# Minibinder changes against a Bacteroidales peptidase S9 domain protein

Target sequence: MSSRPSFIVSVYPVVTMTDETIVHNRSRTALLGRHRKDTSLRRKLSMELDIPSDMPPVFLVNCLDDPTVDYRNSVVMDYALTESGIPHKYIQFPTGGHGFGASSPQADWFPLFLDWFESLTASGSGE

Starting binder sequence: RRRYRMVTAEARTPGGILVRVTVIVDDDNDVVAAIVDNLLDEDDVAVAGYVRYRRRDRDNVTVIVRPPLAGDDVVVIRVPLR

Co-folded model of the target and the binder:
Amino acid sequence: MSSRPSFIVSVYPVVTMTDETIVHNRSRTALLGRHRKDTSLRRKLSMELDIPSDMPPVFLVNCLDDPTVDYRNSVVMDYALTESGIPHKYIQFPTGGHGFGASSPQADWFPLFLDWFESLTASGSGE
Amino acid sequence: RRRYRMVTAEARTPGGILVRVTVIVDDDNDVVAAIVDNLLDEDDVAVAGYVRYRRRDRDNVTVIVRPPLAGDDVVVIRVPLR
Repeated sequence: MSSRPSFIVSVYPVVTMTDETIVHNRSRTALLGRHRKDTSLRRKLSMELDIPSDMPPVFLVNCLDDPTVDYRNSVVMDYALTESGIPHKYIQFPTGGHGFGASSPQADWFPLFLDWFESLTASGSGE
Repeated sequence: RRRYRMVTAEARTPGGILVRVTVIVDDDNDVVAAIVDNLLDEDDVAVAGYVRYRRRDRDNVTVIVRPPLAGDDVVVIRVPLR
């Protein structure tokens, strides 16, 4: 009958290409290549600066102690999603680091995603 | 009682950027979500965009990855659901 809604799970995201205090330099260099110093392109590729109005609901998760991607990438994304009116849930764990799977004991986000996902789809009960 | 599992596949964009996509599927192999993994080693790049997915058959899902500023650059990743 109706198509399933698209969802995004964003785990430990690199988000900004413009904020020098939190940007992940290797990701920015790989993404922009020979244009890595182009400030206009940096702004265009900063996700927090250009949230599409039709972005699907987002489950956003990271760990405060991530030694690889500064946790504030997720903080700025959370703010941008709120300002753009995109349905989302942000979970920040105090520990868990970077690159742990969904079943990490310190950062076990998968059950929390399922609870949130199911709460959003429960409106399928009949009219 | 629904059970969920993760299935991962990788592909490179035409520009050589590695993209890893994980989908969450239920017991019927229906896709409930897509995860774009931000690989941050050497040549790995976070996907600065969002992911849409489409189910075309029982054994595969097609994931479409589009960076927000790349215009029509689209990476199509076939994710085996076995």

The target was a peptidase S9 prolyl oligopeptidase catalytic domain-containing protein from Bacteroidales. Its site comprised a strand (Phe7 to Val11), the following loop, a largely helical region including Ser27, Leu31, Leu45 and Met47, and an aromatic helix face bearing Trp109, Phe110, Phe113 and Phe117.

All structures and binding outcomes were computed, not measured. The first lead was the 82-residue starting binder, which could not be placed reliably on the target.

Mutant 1. The combination of p.Leu40Ile, p.Val45Gln and p.Tyr50Phe was predicted to preserve affinity compared with the starting binder. These strand changes moved a side-chain branch, added an amide and removed a hydroxyl. No dependable binding mode emerged, and none was kept.

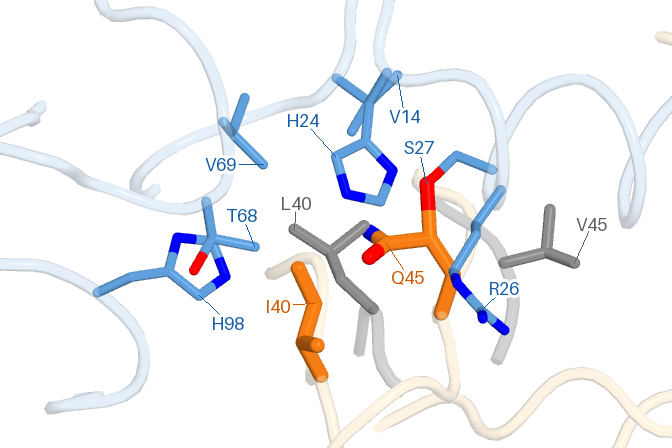
Binder changes p.Leu40Ile and p.Val45Gln, with old side chains gray, new ones orange, and target residues, including Val14, His24 and Arg26, blue. Only one of the repeated predictions is pictured each time, with dashes for its possible hydrogen bonds; only those that persist from model to model count as bonds in the text.

Mutant 2. Introducing p.Ile35Leu, p.Leu40Ile and p.Arg52Phe left predicted affinity about unchanged. With two isomer swaps and an aromatic ring replacing a charge, the binder's placement remained uncertain. The starting binder stayed the current lead.

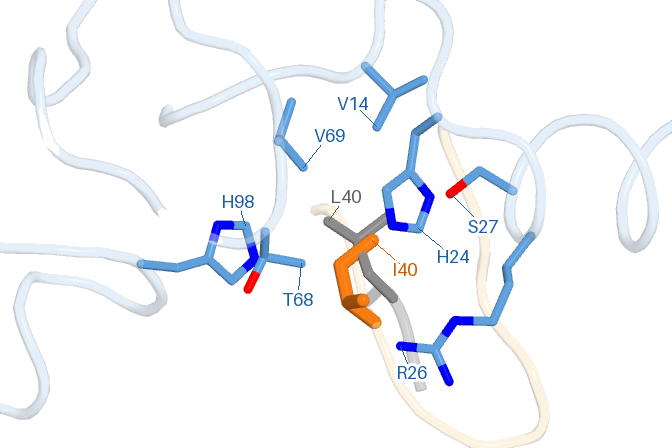
Binder change p.Leu40Ile with target Val14, His24 and His98.

Mutant 3. With p.Ile24Thr, p.Ile35Val and p.Asp44Asn, modelled association was disfavored relative to the current lead. The changes reduced hydrophobic bulk on two strands and removed a charge from another. Neither complex was reliable enough to explain the decline, and the set was dropped.

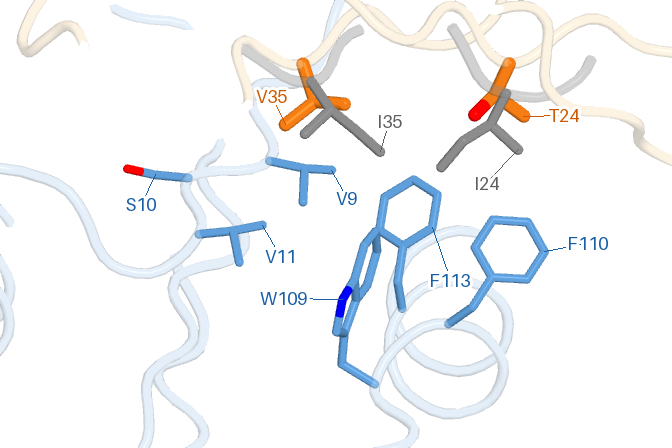
Binder changes p.Ile35Val and p.Ile24Thr with target Val9, Trp109 and Phe113.

Mutant 4. Together, p.Ile35Met, p.Val36Met and p.Tyr53Lys were predicted to maintain the current lead's affinity. Two flexible methionines on strand 3 and a lysine on strand 6 still gave no settled position on the target, and were not retained.

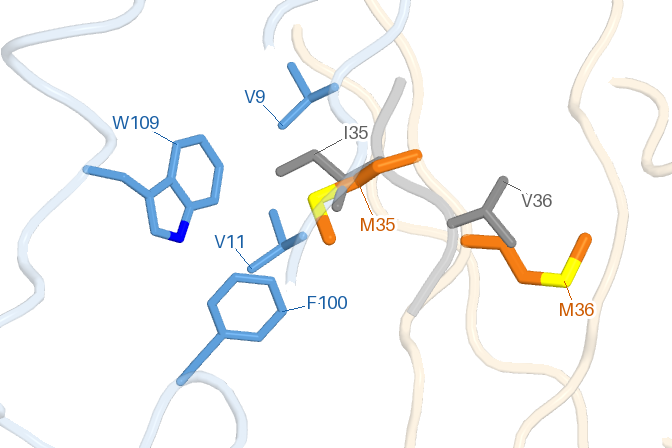
Binder changes p.Ile35Met and p.Val36Met with target Val9, Val11 and Trp109.

Mutant 5. Introducing p.Ala34Phe, p.Val36Leu and p.Ala48Pro increased predicted affinity. A defined complex appeared: binder Phe34 lay against target Pro5 and formed backbone hydrogen bonds with target Phe7 and Val9, while the backbone of binder Leu36 also bonded to Val9. In a binder loop, Pro48 met the hydrophobic side chains of target Leu31 and Met47. Since strand pairing uses main-chain atoms, the new side chains may have helped by favoring a suitable geometry. None could be credited alone, and all three entered the current lead.

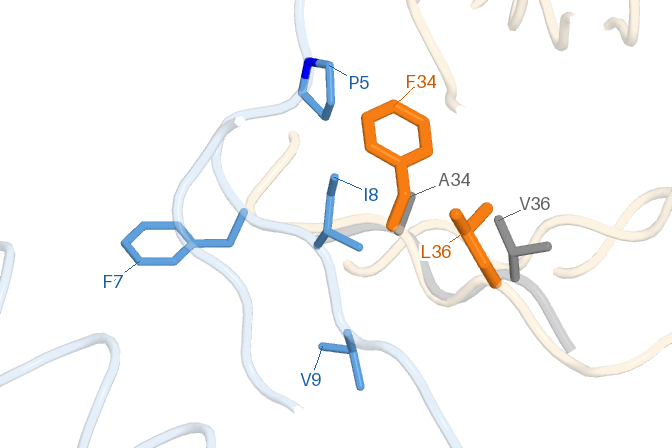
Binder changes p.Ala34Phe and p.Val36Leu with target Pro5, Phe7, Ile8 and Val9.

Mutant 6. For the binder carrying p.Met6Arg, p.Phe34Leu and p.Val51Pro, computed association was on par with the current lead. Binder Leu34 kept the backbone bonds and the contact with target Pro5, suggesting that an aromatic ring was dispensable there. Binder Arg6 leaned on target Phe110 as methionine had, and Pro51 grazed target Pro5 where valine had made no lasting contact. The set was not kept.

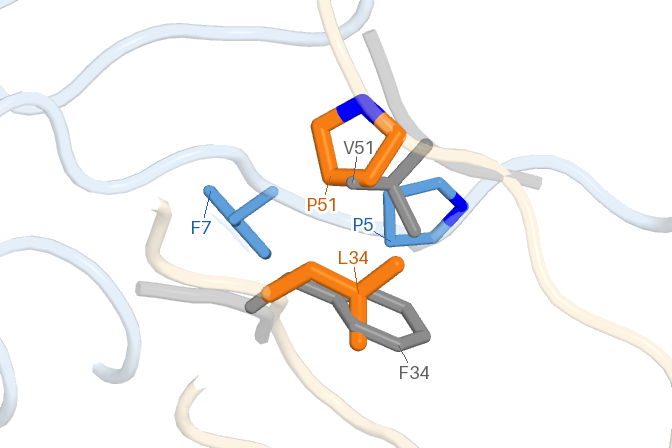
Binder changes p.Phe34Leu and p.Val51Pro with target Pro5 and Phe7.

Mutant 7. The change p.Leu69Arg was predicted to preserve affinity. The binder's loop leucine had only brushed target Leu31, Leu41 and Leu45, and arginine still brushed Leu31 and Leu45. The position was probably exposed enough to tolerate a charge. Leucine stayed.

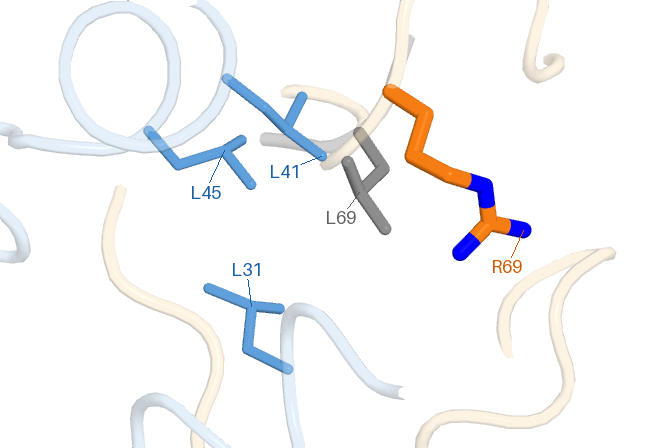
Binder change p.Leu69Arg with target Leu31, Leu41 and Leu45.

Mutant 8. Introducing p.Ile17Tyr left modelled affinity essentially unchanged. On binder strand 2, a faint contact with target Leu31 became a hydrogen bond to that residue's backbone. Such a bond may only repay the cost of displacing water, and the tyrosine was not adopted.

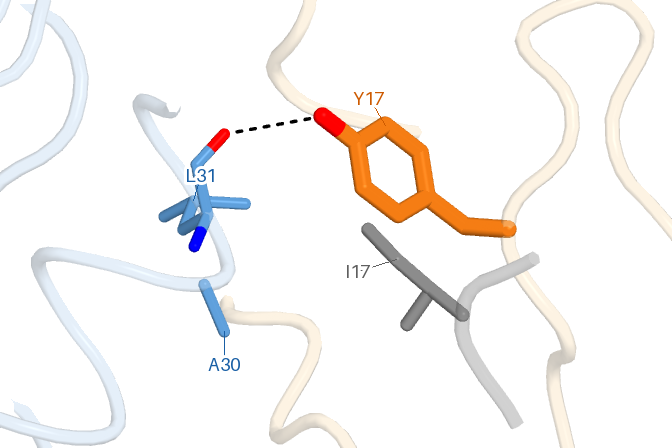
Binder change p.Ile17Tyr with target Ala30 and Leu31.

Mutant 9. With p.Ile17Tyr, p.Ala33Val and p.Pro48Ala, predicted association was less favorable than for the current lead. The binder lost its defined placement. Its Ala33 had fitted against target Phe7 and Phe113, where valine may have been too bulky, and its Pro48 had rested on target Leu31 and Met47. As the tyrosine had been neutral alone, one or both of the other changes were the likelier cause. All were discarded.

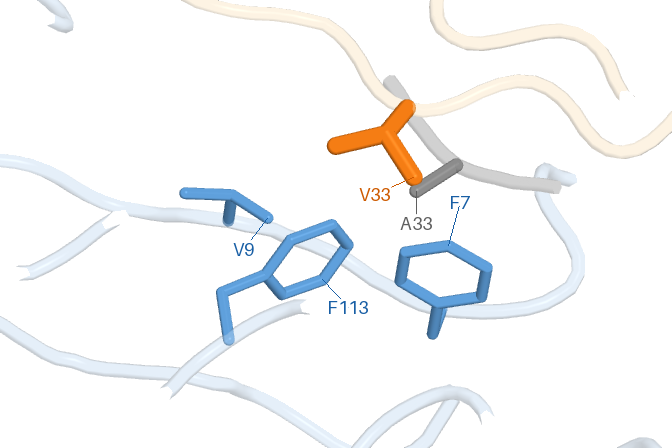
Binder change p.Ala33Val with target Phe7, Val9 and Phe113.

Mutant 10. The set p.Arg2Asn, p.Val32Asp and p.Asp44Gln was predicted to reduce affinity, and was rejected. No reliable complex remained. Binder Val32 had paired with the backbone of target Phe7 and nestled against Phe117, an unpromising setting for a carboxylate. Binder Asp44 had formed a salt bridge with target Arg26, which neutral glutamine could not reproduce, whereas Arg2 had scarcely reached target Glu118. Either of the two firmer interactions could have mattered.

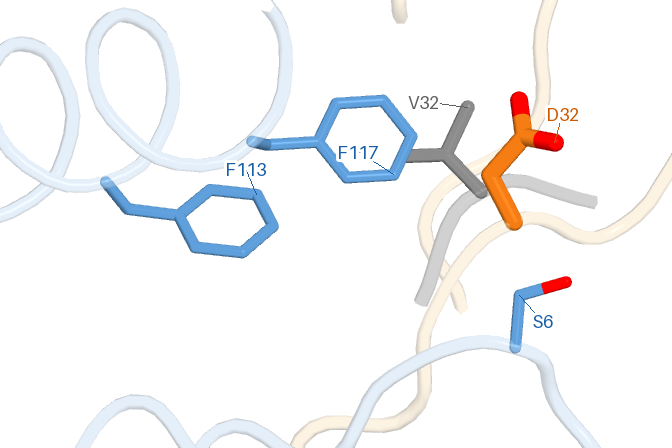
Binder change p.Val32Asp with target Ser6, Phe113 and Phe117.

Mutant 11. Introducing p.Arg54Glu made little difference to computed affinity. Arginine on binder strand 6 had skimmed target Ser2, and glutamate found no consistent partner, so the charge reversal apparently had little to disturb. Arginine was retained.

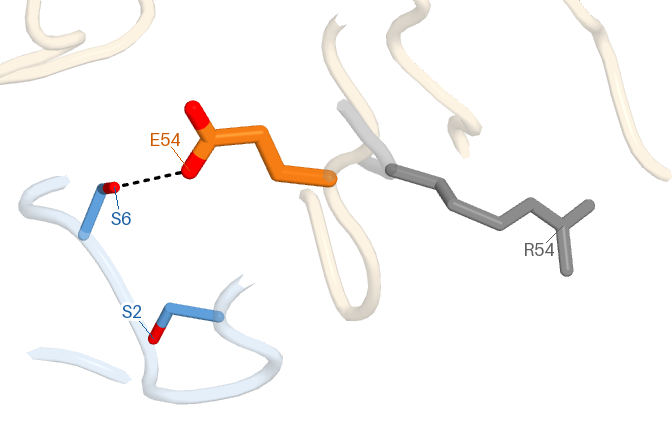
Binder change p.Arg54Glu with target Ser2 and Ser6.

Mutant 12. For the binder carrying p.Ile35Val, predicted association was favored over the current lead. Valine, one carbon smaller, kept the strand 3 contacts with target Val9 and Trp109. Binder Met6 and Ile24 now also reached Trp109, and Leu39 met target Tyr12, although binder Tyr53 left target Arg4. The shorter side chain plausibly let the sheet settle closer around the tryptophan, and it was carried forward. In mutant 3, the same change had come with two others in a binder lacking a defined placement.

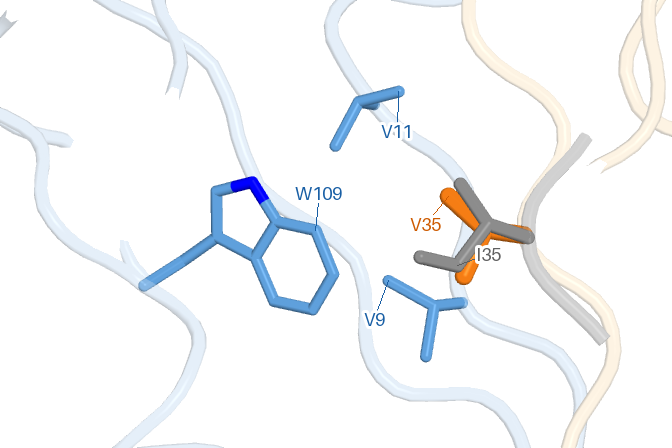
Binder change p.Ile35Val with target Val9, Val11 and Trp109.

Mutant 13. Together, p.Ala46Pro, p.Tyr50Arg and p.Pro68Phe were predicted to enhance affinity. Binder Pro46 kept alanine's contact with target Val14 and its backbone hydrogen bond to Ser27, while adding packing against target His24 and Thr68. Binder Phe68 settled on target Ala30 in place of proline's light contacts with Leu31 and Leu45, and Arg50 lost tyrosine's marginal contact with target Met47. The binder also shifted: its Asp37 engaged target Phe100 and Gly101, its Asn38 bonded to the backbone of target Val14, and its Leu39 left target Tyr12. The gain may have reflected this wider rearrangement, and all three changes joined the current lead.

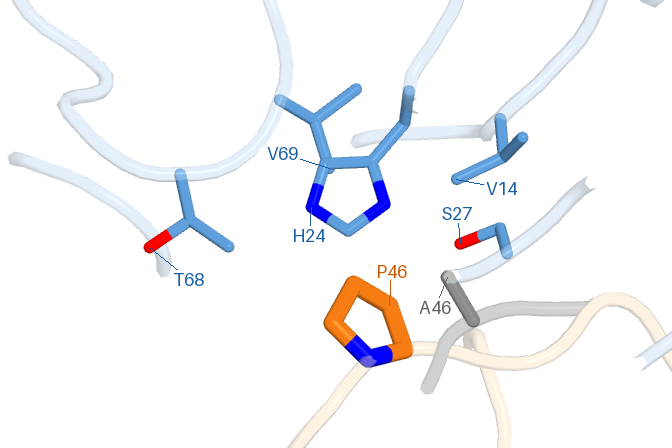
Binder change p.Ala46Pro with target Val14, His24, Ser27 and Thr68.

Mutant 14. Introducing p.Arg20Met, p.Asp30Ala and p.Val35Ile greatly decreased predicted affinity. Binder Ala30 gave up a salt bridge with target Arg4, and Met20 lost a faint contact with target Phe100. Binder Ile35 kept target Val9 and Trp109 but no longer met Val11. Binder Ile24 also left Trp109, and Leu36 lost its backbone bond to Val11. Crowding by isoleucine would fit mutant 12, but its effect could not be separated from the lost salt bridge. The set was dropped.

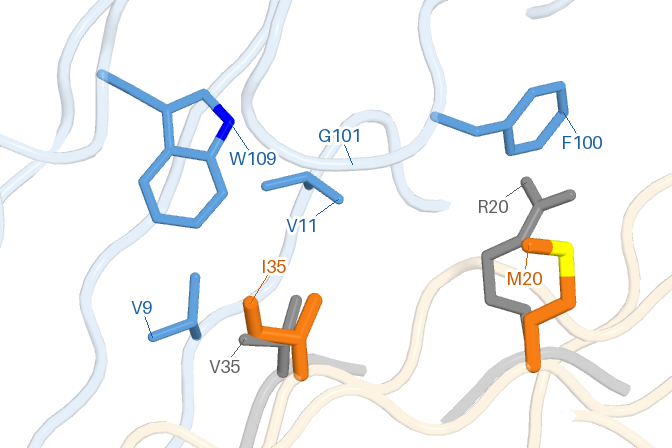
Binder changes p.Val35Ile and p.Arg20Met with target Val9, Val11, Phe100 and Trp109.

Mutant 15. With p.Arg20Lys, p.Leu40Met and p.Val45Leu, modelled association was disfavored, and the current lead stood. Binder Met40 traded packing against target Phe100 for glancing contacts with His24, Ser27, Thr68 and His98. Binder position 45 moved from target Arg26 to Ala30, and Lys20 had no stable partner. The binder shifted and its Val35 and Asp37 lost their packing with target Val11, suggesting a poorer fit beside the paired strand.

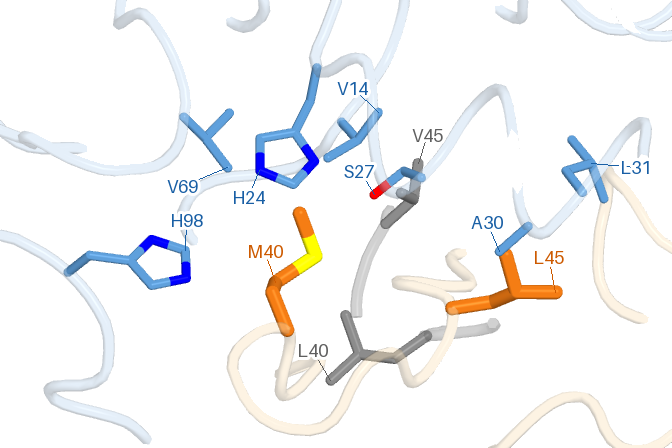
Binder changes p.Val45Leu and p.Leu40Met, with the old binder overlaid on the new pose, beside target His24, Ser27, Ala30 and His98.

Mutant 16. The set p.Met6Leu, p.Arg20Trp and p.Asn38Val was predicted to reduce affinity sharply. Binder Asn38 had hydrogen-bonded to the backbone of target Tyr12 and Val14, whereas valine, lacking an amide, held no contact. Binder Leu6 kept target Phe110 but lost Trp109, and Trp20 found no regular partner. The binder moved, breaking the bond between its Leu36 and target Val11. Loss of the asparagine was a plausible cause, though not isolated, and nothing was kept.

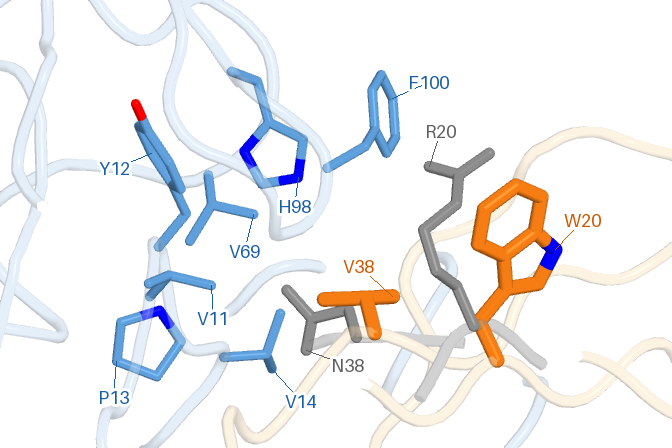
Binder changes p.Asn38Val and p.Arg20Trp with target Tyr12, Val14 and Phe100.

Mutant 17. Introducing p.Asp37Gly left predicted affinity about the same. The binder's loop aspartate had contacted target Val11 and Phe100 and bonded to the Gly101 backbone, while glycine merely grazed Val11. Binder Leu40 also left Phe100. These contacts apparently gave little net benefit, and the current lead was unchanged.

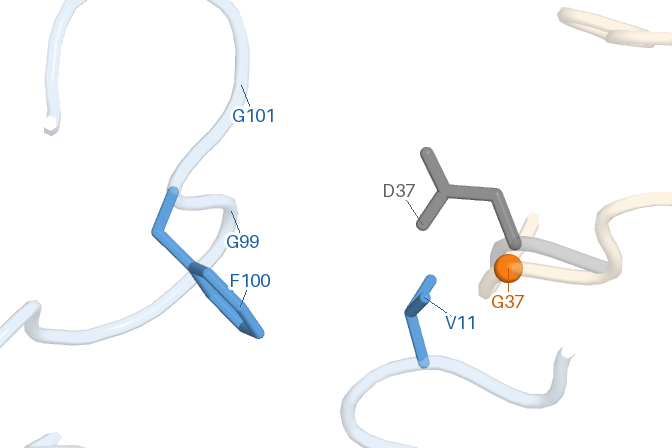
Binder change p.Asp37Gly with target Val11, Phe100 and Gly101.

Mutant 18. For the binder carrying p.Gly15Arg, p.Asp37Gly and p.Val47Leu, predicted association was strongly favored over the current lead. Binder Arg15, like the glycine before it, made no persistent contact, Gly37 again shed aspartate's interactions, and Leu47 added only a light touch on target Leu31 to those on Ser27 and Ala30. Elsewhere, binder Asn38 gained packing with target Pro13 and Val14, and Val45 with target Ser27, while some packing with target Ile8, Val11 and Phe100 was lost. The contacts did not readily explain so large a gain. Glycine had been neutral alone, implying a role for at least one of its companions. All three were kept.

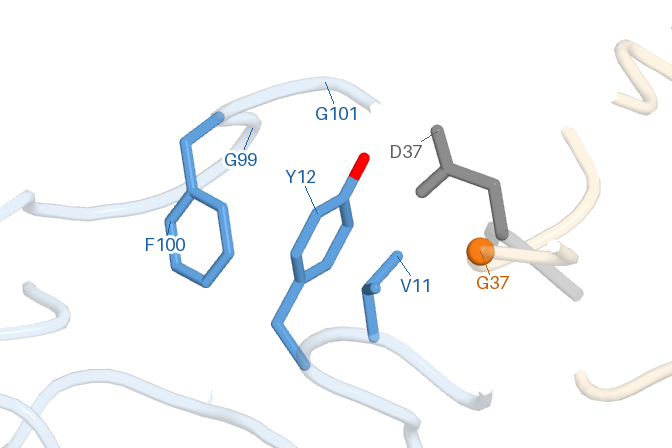
Binder change p.Asp37Gly with target Val11, Tyr12, Phe100 and Gly101.

Mutant 18 was the best design overall, with a confidently modelled interface and a predicted association far more favorable than at the start. It combined the changes of mutants 5, 12, 13 and 18.

Final binder sequence: RRRYRMVTAEARTPRGILVRVTVIVDDDNDVVAFVLGNLLDEDDVPLPGRVRYRRRDRDNVTVIVRPFLAGDDVVVIRVPLR

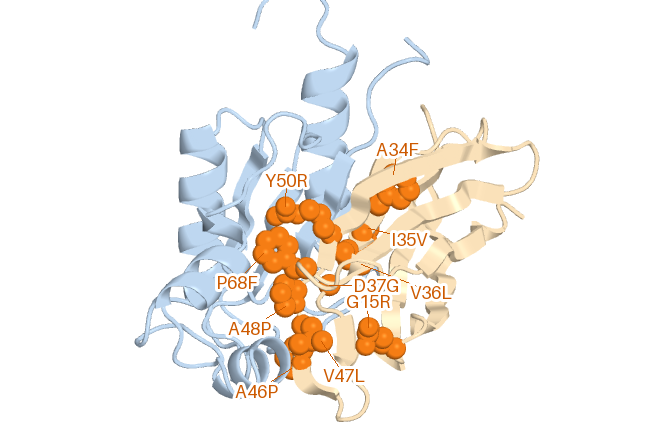
The whole final complex, with the target pale blue, the binder pale orange and side chains that differ from the start as orange spheres.

The predictions favored a binder whose residues 32, 34 and 36 paired by backbone hydrogen bonds with target Phe7, Val9 and Val11. Small hydrophobic side chains at binder Val32, Ala33 and Val35 faced the target's aromatic helix, which binder Tyr4, Met6 and Ile24 also covered. Position 34 appeared to accept either phenylalanine or leucine.

Beyond the strand, the models favored a hydrogen-bonding amide at binder Asn38 for the backbone of target Tyr12 and Val14, a proline at 46 against target Val14 and His24, and another at 48 against target Met17, Leu31 and Met47. In the final complex, binder Phe68 covered target Leu45 to Met47, and binder Arg50 bonded to the backbone of target Asp50.

The predictions disfavored extra bulk at binder position 35, where valine outperformed isoleucine as a single change. They also disfavored sets that put a charge at 32, enlarged 33, altered Leu40 and Val45 in the docked binder, or removed Asp30, Asn38, Asp44 or Pro48, although each of those cautions rested on changes made together.